# Editing a nanobody against MarA

The target is the bacterial multiple antibiotic resistance protein MarA.

Target sequence: MSRRNTDAITIHSILDWIEDNLESPLSLEKVSERSGYSKWHLQRMFKKETGHSLGQYIRSRKMTEIAQKAEGK

Starting nanobody, numbered sequentially along the chain: QVQLQESGGGLVQAGGSLRLSCTYSGQISTIRGLGWFRQAPGKERETVATIYRHIGLAQYADAVKGRFTISRDNAKDTVYLEMNSLKPEDTAVYYCASTSGGSLSGRWDNWGQGTQVTVSS

Predicted structure:
């Protein structure tokens, strides 16, 4: 019960951090270090909670942010 | 600047259902998150549900979990709140809001005018 609740809170916290740090060196390794979870557990938790691959999400969001800045938006 | 307009409020009997819509316009490329908030008479405004625009993951206040669903349709620039099993304590003015910040628990930048939801017993 509390482990499942903690996992959900952790993923929302990770998402908040990712969105606030898109312009920084951001990698799966950094997210693992910050969260205290192994890369494997983190990816499983993220996929379970969001339906998306964490690594792919980070890359996609960084590319979208770079494109928006280049266009002045 | 982002403009938000709520619709779908009204009077409904307890146990009933209602769906709120919020259309956003303006500088919408800046939106990271969308949310529904409410303010009942004599109470402070409180978070009802929030959603990350780009990933679609939602959070809910405990009082509405299992009864309310937030969703967004990026093709229609619209966020929804589907409300089921309504109770009189859900009576409030409901506001749509957006944030350009990464955190959905932080500051919310733009607010709609609100739509009244009244649940009668």
């Amino acid at each position: 019960m509390s482990r499942r609740n903690t996992d959900a809170i952790t993923i929302h916290s990770i998402l908040d951090w990712i969105e606030d740090n898109l312009e920084s060196p951001l990698s799966l390794e950094k997210v693992s270090e910050r969260s205290g979870y192994s890369k494997w557990h983190l990816q499983r938790m993220f996929k379970k909670e969001t339906g998306h691959s964490l690594g792919q999400y980070i890359r996609s969001r960084k590319m979208t942010e770079i494109a928006q800045k280049a266009e002045g938006k | 600047q982002v403009q938000l307009q709520e619709s779908g409020g009204g009077l409904v009997q307890a146990g009933g259902s209602l769906r709120l819509s919020c259309t956003y316009s303006g500088q919408i490329s800046t939106i990271r998150g969308l949310g529904w908030f409410r303010q009942a008479p004599g109470k402070e405004r409180e978070t009802v549900a929030t959603i990350y625009r780009h990933i679609g993951l939602a959070q809910y206040a405990d009082a509405v979990k299992g009864r309310f669903t937030i969703s967004r349709d990026n093709a229609k620039d619209t966020v929804y709140l589907e409300m089921n099993s309504l109770k009189p304590e859900d009576t409030a003015v409901y506001y749509c809001a957006s944030t350009s910040g990464g955190s959905l628990s932080g500051r919310w930048d733009n607010w709609g005018q609100g739509t009244q939801v009244t649940v009668s017993s």

Every structure and every effect on binding here is a computational prediction, not a measurement.

## The binder's CDR loops

Problem 1. Are the binder edits Y52K in CDR2 and G101K and S105V in CDR3 predicted to strengthen or weaken the complex?

Solution. Neither, so the starting design remains the parent, the best design so far. It has no reliable placement on MarA. In the variant, K52 lies against target H12 and L15 and forms a salt bridge with D16, K101 grazes target D20, and V105 makes no lasting contact. These contacts do not explain why nothing is gained.

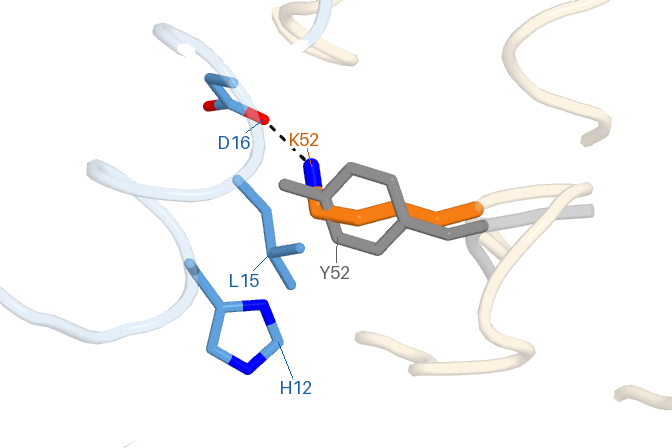
Y52K beside target H12, L15 and D16, with the old side chain gray, the new one orange and target residues blue. Only one of the repeated predictions is pictured each time, with dashes for its possible hydrogen bonds; the description keeps to bonds found in a majority of the models.

Problem 2. Judge the variant with I55Y in CDR2 and G102S in CDR3: does predicted binding drop?

Solution. Yes, it drops, and the step is discarded. Both edits add bulk, but neither parent nor variant docks convincingly, so contacts cannot supply a reason.

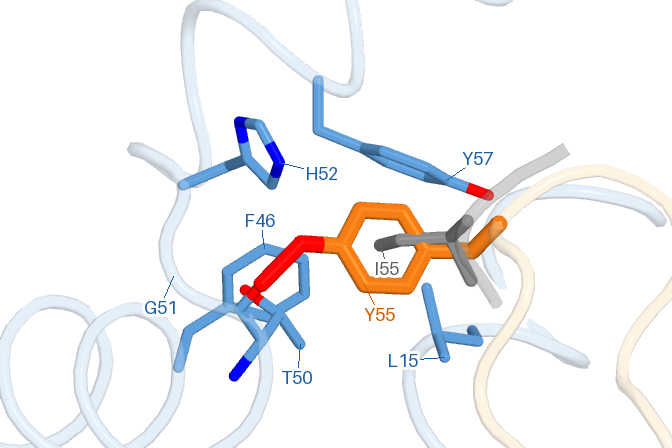
I55Y with target L15, F46, T50 and Y57.

Problem 3. Up, down or flat: how do R32E in CDR1 and S103R and L104F in CDR3 affect predicted binding?

Solution. Down, so the parent stays. The step reverses one charge, adds another and introduces a ring. The placement remains uncertain, and no single edit can be blamed.

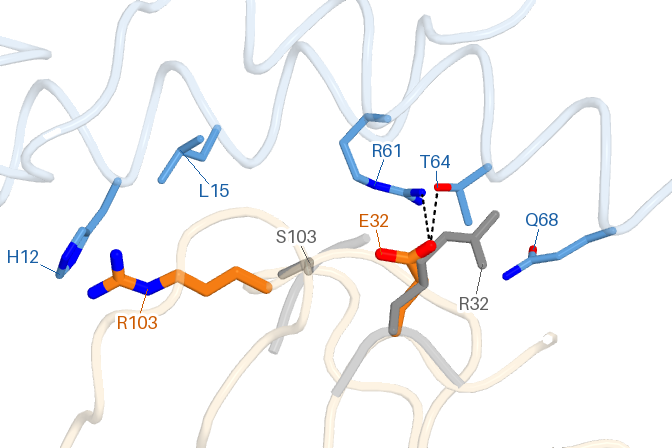
R32E and S103R with target H12, L15, R61, T64 and Q68, the old binder laid onto the new pose.

Problem 4. Would I55D and A58H in CDR2, with L104P in CDR3, strengthen the predicted grip?

Solution. No, they weaken it and are dropped. Aspartate replaces a hydrophobic side chain with a charge and proline restricts the backbone, but there is no dependable pose to show whether either matters.

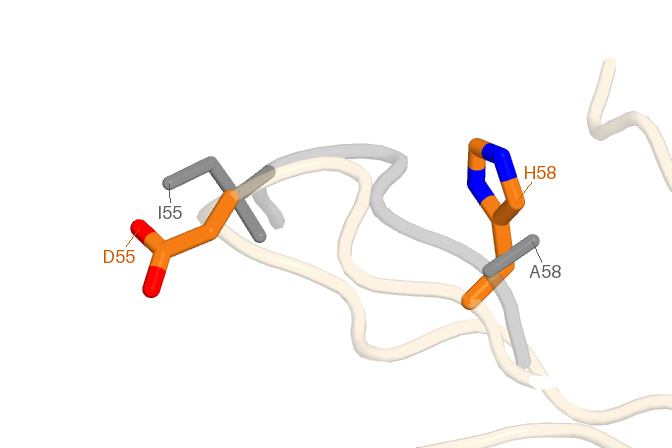
I55D and A58H, the old binder laid onto the new pose, with no target residue close enough to draw.

Problem 5. Do Y52R and I55V, both in CDR2, strengthen or weaken the modelled complex?

Solution. They strengthen it greatly, and this variant becomes the parent. A defined pose appears. Binder R52 hydrogen-bonds to target H12, rests against H12 and L15, and forms a salt bridge with D16, while binder V55 packs against target T50 and Y57.

Arginine plausibly suits this spot because its long stem covers nonpolar surface while its charged tip reaches the acid. K52 reaches the same residues in step 1 without a gain, so the extra hydrogen bond or the compact valine may matter. Neither edit is tested alone.

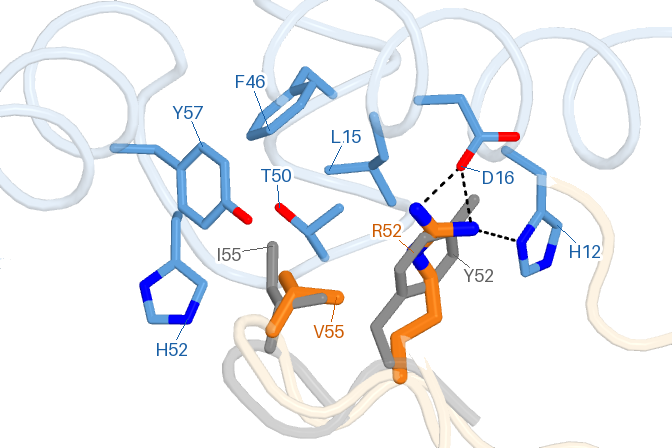
Y52R and I55V with target H12, L15, D16, T50 and Y57.

## The CDR2 tip and target R61

Problem 6. Judge the variant with R53W, H54F and A58N in CDR2: does predicted binding drop?

Solution. No, it holds about steady, and the parent stays. Binder F54 keeps the packing of H54 against target R61 but cannot supply its hydrogen bond. W53 loses a faint touch on target Q68, and N58 just brushes target H12.

The pose shifts. Binder R32 trades its salt bridge with target D20 for one with E65, coming close to the like-charged R61. Binder S29 gains a hydrogen bond to Q68, while R52 and Q59 lose some contact with H12. Gains and losses may cancel.

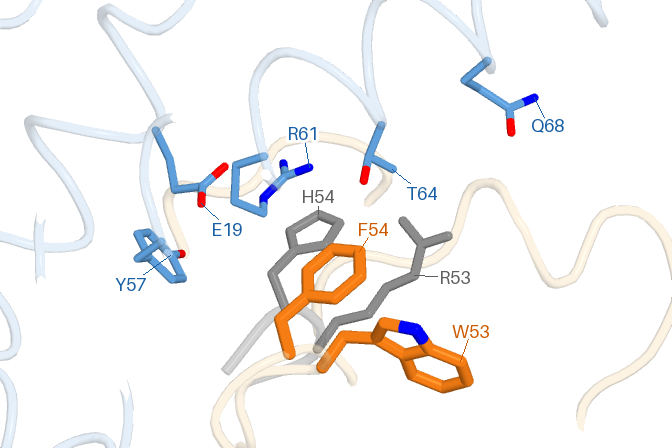
H54F and R53W with target Y57, R61, T64 and Q68.

Problem 7. Up, down or flat: what do I28Y in CDR1 and H54T in CDR2 do to predicted binding?

Solution. Sharply down, and the step is rejected. The binder loses its defined placement. Its I28 only grazes target K73 in the parent, whereas H54 both packs and hydrogen-bonds with R61. Threonine may be too short to replace that ring, though the bulky Y28 could also contribute.

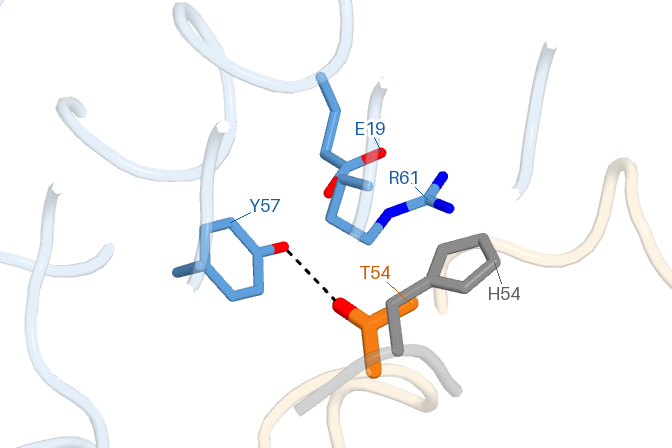
H54T with target E19, Y57 and R61.

Problem 8. Would I28V, H54F and A58N strengthen the modelled grip?

Solution. No, they weaken it, so the parent stays. F54 again packs against target R61 without a hydrogen bond, and V28 and N58 make no stable contact. Binder R32 leaves target D20 for E19 and E65, near R61, and binder V55 slips off target Y57. That lost packing may explain why this variant fares worse than step 6.

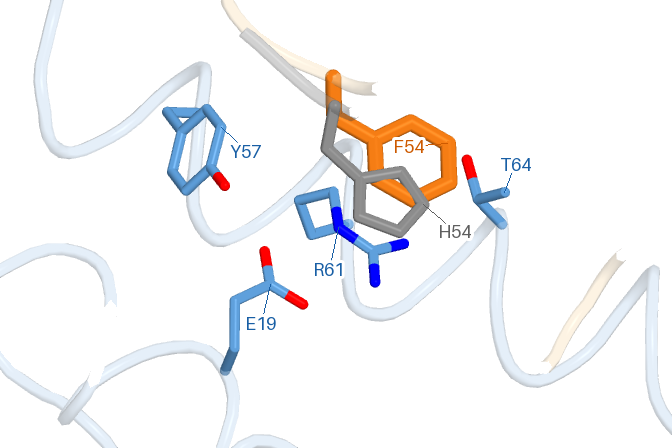
H54F with target E19, Y57, R61 and T64.

## Binder positions 32 and 52 and their neighbors

Problem 9. Are R32P in CDR1, R52D in CDR2 and S103Q in CDR3 expected to strengthen or weaken the complex?

Solution. They weaken it severely and are discarded. No reliable pose survives. In the parent, binder R32 lies against target E19 and pairs with D20, R52 pairs with D16, and S103 skims D16. The step removes both arginines and puts an acid where one faced D16, so a charge mismatch is a likely cause.

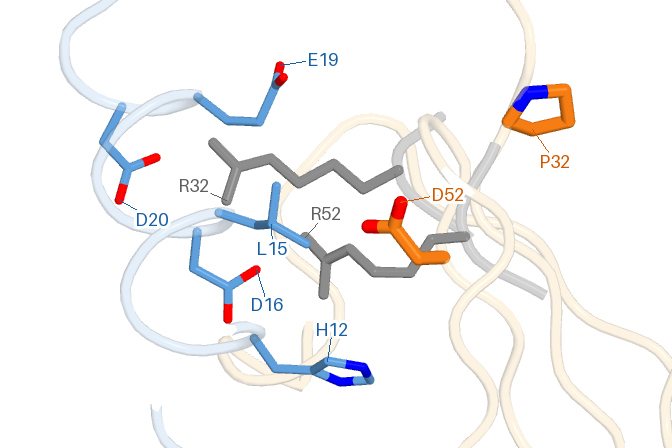
R52D and R32P with target H12, L15, D16, E19 and D20.

Problem 10. Judge the variant with R32Y in CDR1 and V55T and L57Y in CDR2: does predicted binding drop?

Solution. Yes, steeply, and the parent stays. The placement becomes uncertain. Tyrosine cannot replace the salt bridge of R32, threonine brings a hydroxyl to the spot against target T50 and Y57, and a larger ring replaces the leucine resting on target H12. Any of these could be costly.

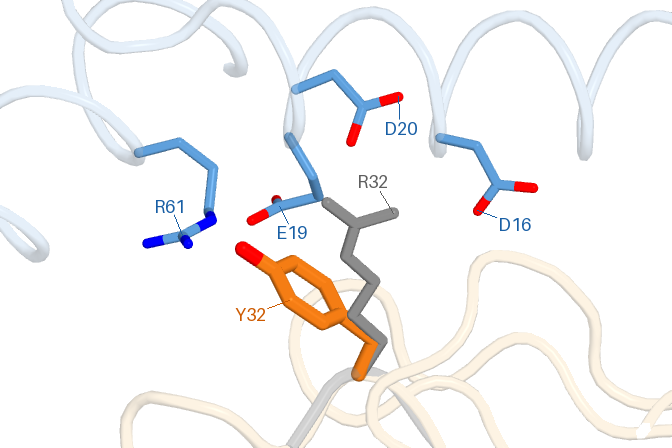
R32Y with target D16, E19, D20 and R61, the variant laid onto the earlier design's pose.

Problem 11. Up, down or flat: where do I28M, R32P and L57Q send predicted binding?

Solution. Far down, so none is kept. The variant finds no settled position. Binder R52 remains this time, so it cannot hold the modelled pose when R32 loses its charge and L57 turns polar alongside the edit at 28.

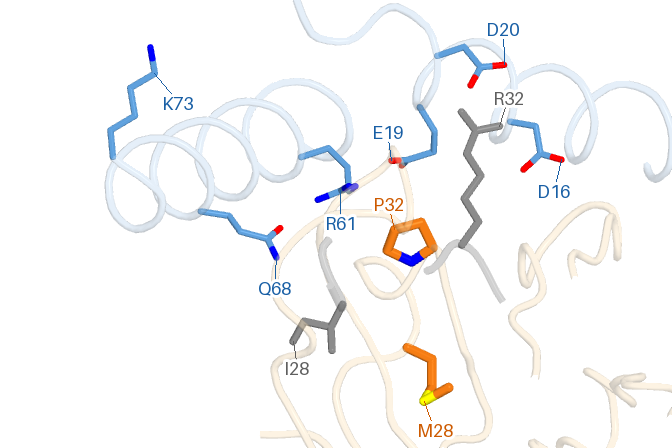
R32P and I28M with target E19, D20, Q68 and K73.

Problem 12. Would S29F and R32W in CDR1, with L57V in CDR2, tighten the predicted grip?

Solution. No, they loosen it greatly and are rejected. The defined pose disappears. In the parent, binder S29 packs against target Q68 and hydrogen-bonds to the K73 backbone, a bond phenylalanine's side chain cannot make. W32 is uncharged, and V57 has less reach toward H12. Steps 10 to 12 all alter both 32 and 57, so their effects cannot be separated.

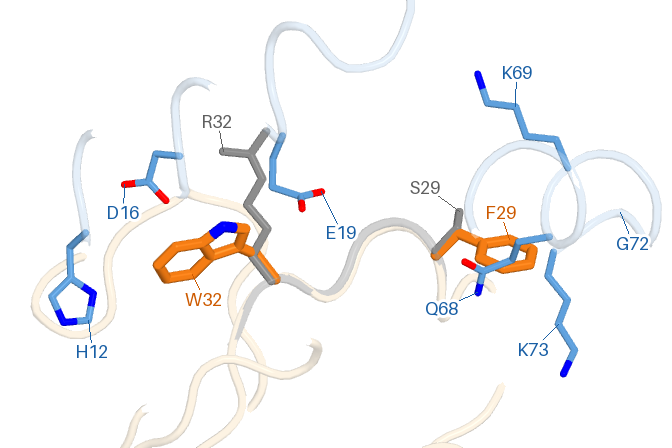
R32W and S29F with target E19, Q68 and K73, the variant laid onto the earlier design's pose.

Problem 13. Do R52N and R53Y in CDR2, with L104Y in CDR3, strengthen or weaken the modelled complex?

Solution. They weaken it greatly, and the parent stays. The binder no longer docks convincingly. Its R53 and L104 only skim target Q68 and H12 in the parent, so suspicion falls on R52N: asparagine is short and neutral and cannot form the salt bridge with D16.

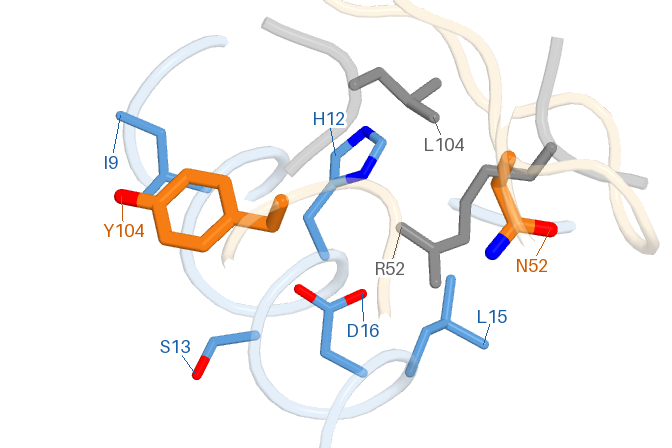
R52N and L104Y with target H12, L15 and D16.

## The surfaces around target Q68 and D16

Problem 14. Judge the variant with T30R in CDR1 and R53W and H54F in CDR2: does predicted binding drop?

Solution. No, it climbs, and this becomes the parent. Binder F54 gives up the histidine's hydrogen bond but packs against both target R61 and T64. R30 brushes target Q68, where T30 made no stable contact, and W53 has no lasting partner.

As the pose shifts, binder R32 moves from target D20 to E65, near R61. R52 exchanges packing on H12 for a hydrogen bond to its backbone, and Q59 loses its hydrogen bond to H12. Step 6 shares R53W and H54F yet is flat, so having T30R instead of A58N appears to matter, although R30's slight contact does not explain why.

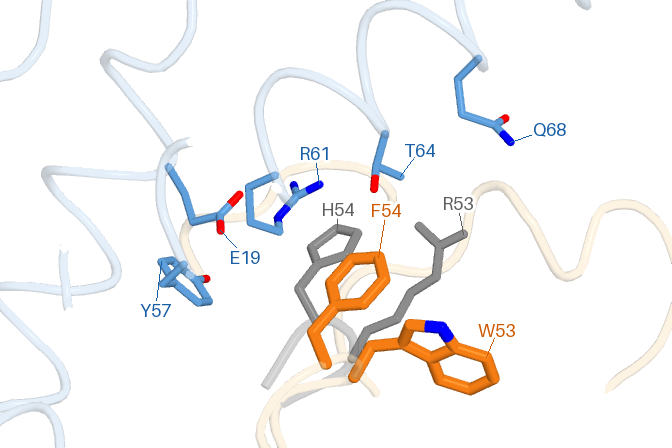
H54F and R53W with target Y57, R61, T64 and Q68.

Problem 15. Up, down or flat: how do S29G in CDR1 and G102R and S103I in CDR3 affect predicted binding?

Solution. Down, so they are dropped. Binder R102 packs against target D16 and D20 and forms a salt bridge with D20, where glycine only skimmed D16 and E19. G29 still bonds to target Q68, through its backbone, and I103 swaps packing on D16 for a backbone hydrogen bond.

Binder R32 gains a bridge to E19, and R52 and L104 gain packing on H12, but L57 loses target I11. The contacts do not readily explain the decline, and an added salt bridge is no guarantee of improvement.

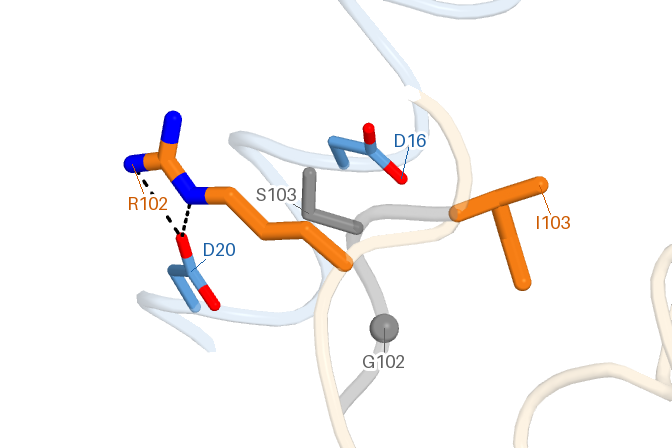
G102R and S103I with target D16 and D20, the old binder laid onto the new pose.

Problem 16. Would R30S in CDR1, V55H in CDR2 and S103T in CDR3 strengthen the predicted grip?

Solution. No, they weaken it sharply, and the parent stays. No dependable pose remains. Histidine may be too large and polar for valine's place against target T50 and Y57, although the step also removes R30 and alters the serine resting on D16.

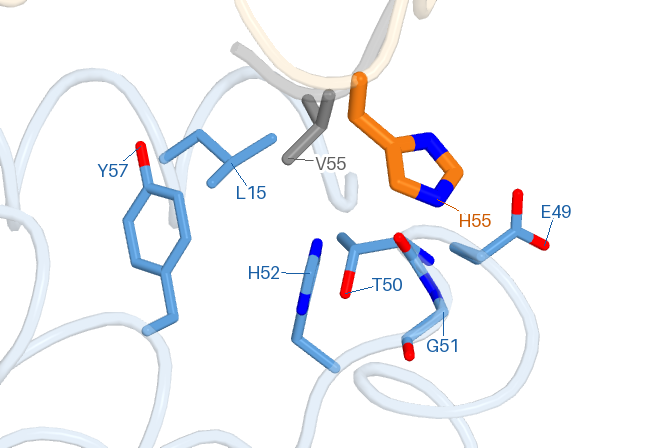
V55H with target L15, T50, H52 and Y57, the variant laid onto the earlier design's pose.

Problem 17. Are R32K in CDR1, F54E in CDR2 and G102H in CDR3 predicted to strengthen or weaken the complex?

Solution. They weaken it severely and are discarded. The placement is lost even though lysine keeps the charge that pairs with target E65, and glutamate could in principle pair with R61. The ring at 54 or arginine's broader tip may matter more than charge alone, and H102 may crowd its loop.

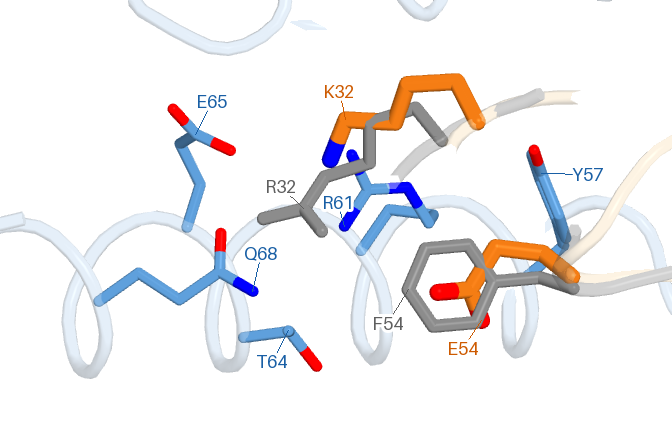
R32K and F54E with target Y57, R61, T64, E65 and Q68.

Problem 18. Judge the variant with T99G, S100R and L104M in CDR3: does predicted binding drop?

Solution. No, it climbs, and the edits are kept. Positions 99 and 100 have no stable target contact before or after, and M104 keeps leucine's backbone hydrogen bond to target D16. Binder R32 gains a hydrogen bond to target Q68. The benefit may be indirect, through loop shape, and cannot be assigned to one edit.

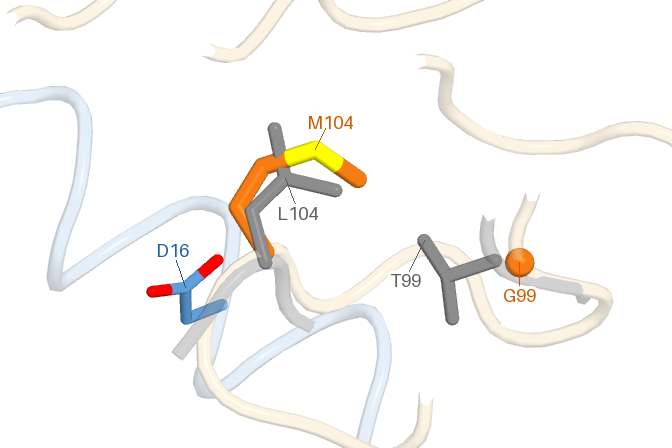
L104M and T99G with target D16.

## What MarA wants from a binder

The best design comes from step 18 and carries T30R, Y52R, R53W, H54F, I55V, T99G, S100R and L104M. Its predicted binding is far better than the start's, with moderate confidence in the interface.

Final sequence: QVQLQESGGGLVQAGGSLRLSCTYSGQISRIRGLGWFRQAPGKERETVATIRWFVGLAQYADAVKGRFTISRDNAKDTVYLEMNSLKPEDTAVYYCASGRGGSMSGRWDNWGQGTQVTVSS

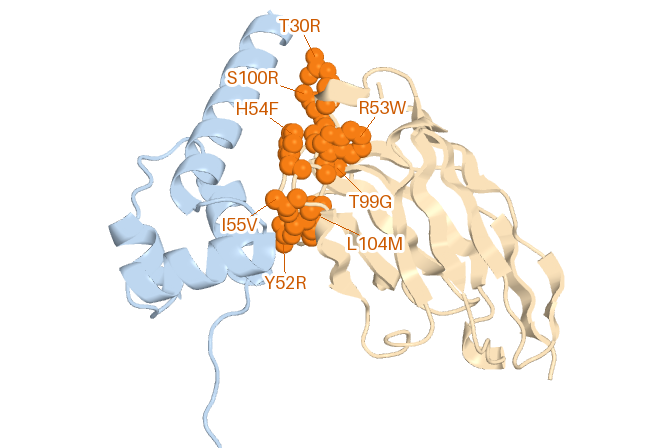
The final complex, with the target pale blue, the binder pale orange and side chains that differ from the start as orange spheres.

The predictions favor arginine at binder position 52, pairing with target D16, packing on L15 and bonding to the H12 backbone. They also favor arginine at 32, reaching target E65 and Q68 despite the nearby R61.

Around these, they favor a ring at 54 against target R61, a compact hydrophobic valine at 55 against T50 and Y57, and leucine at 57 against I11 and H12. Binder Q59 also rests on H12, while the small S103 and the backbone of 104 meet D16.

The predictions argue against replacing R32, putting an acidic or short side chain at 52, removing the ring at 54, or making 55 and 57 polar or bulky. Because every step combines edits, these preferences remain inferences.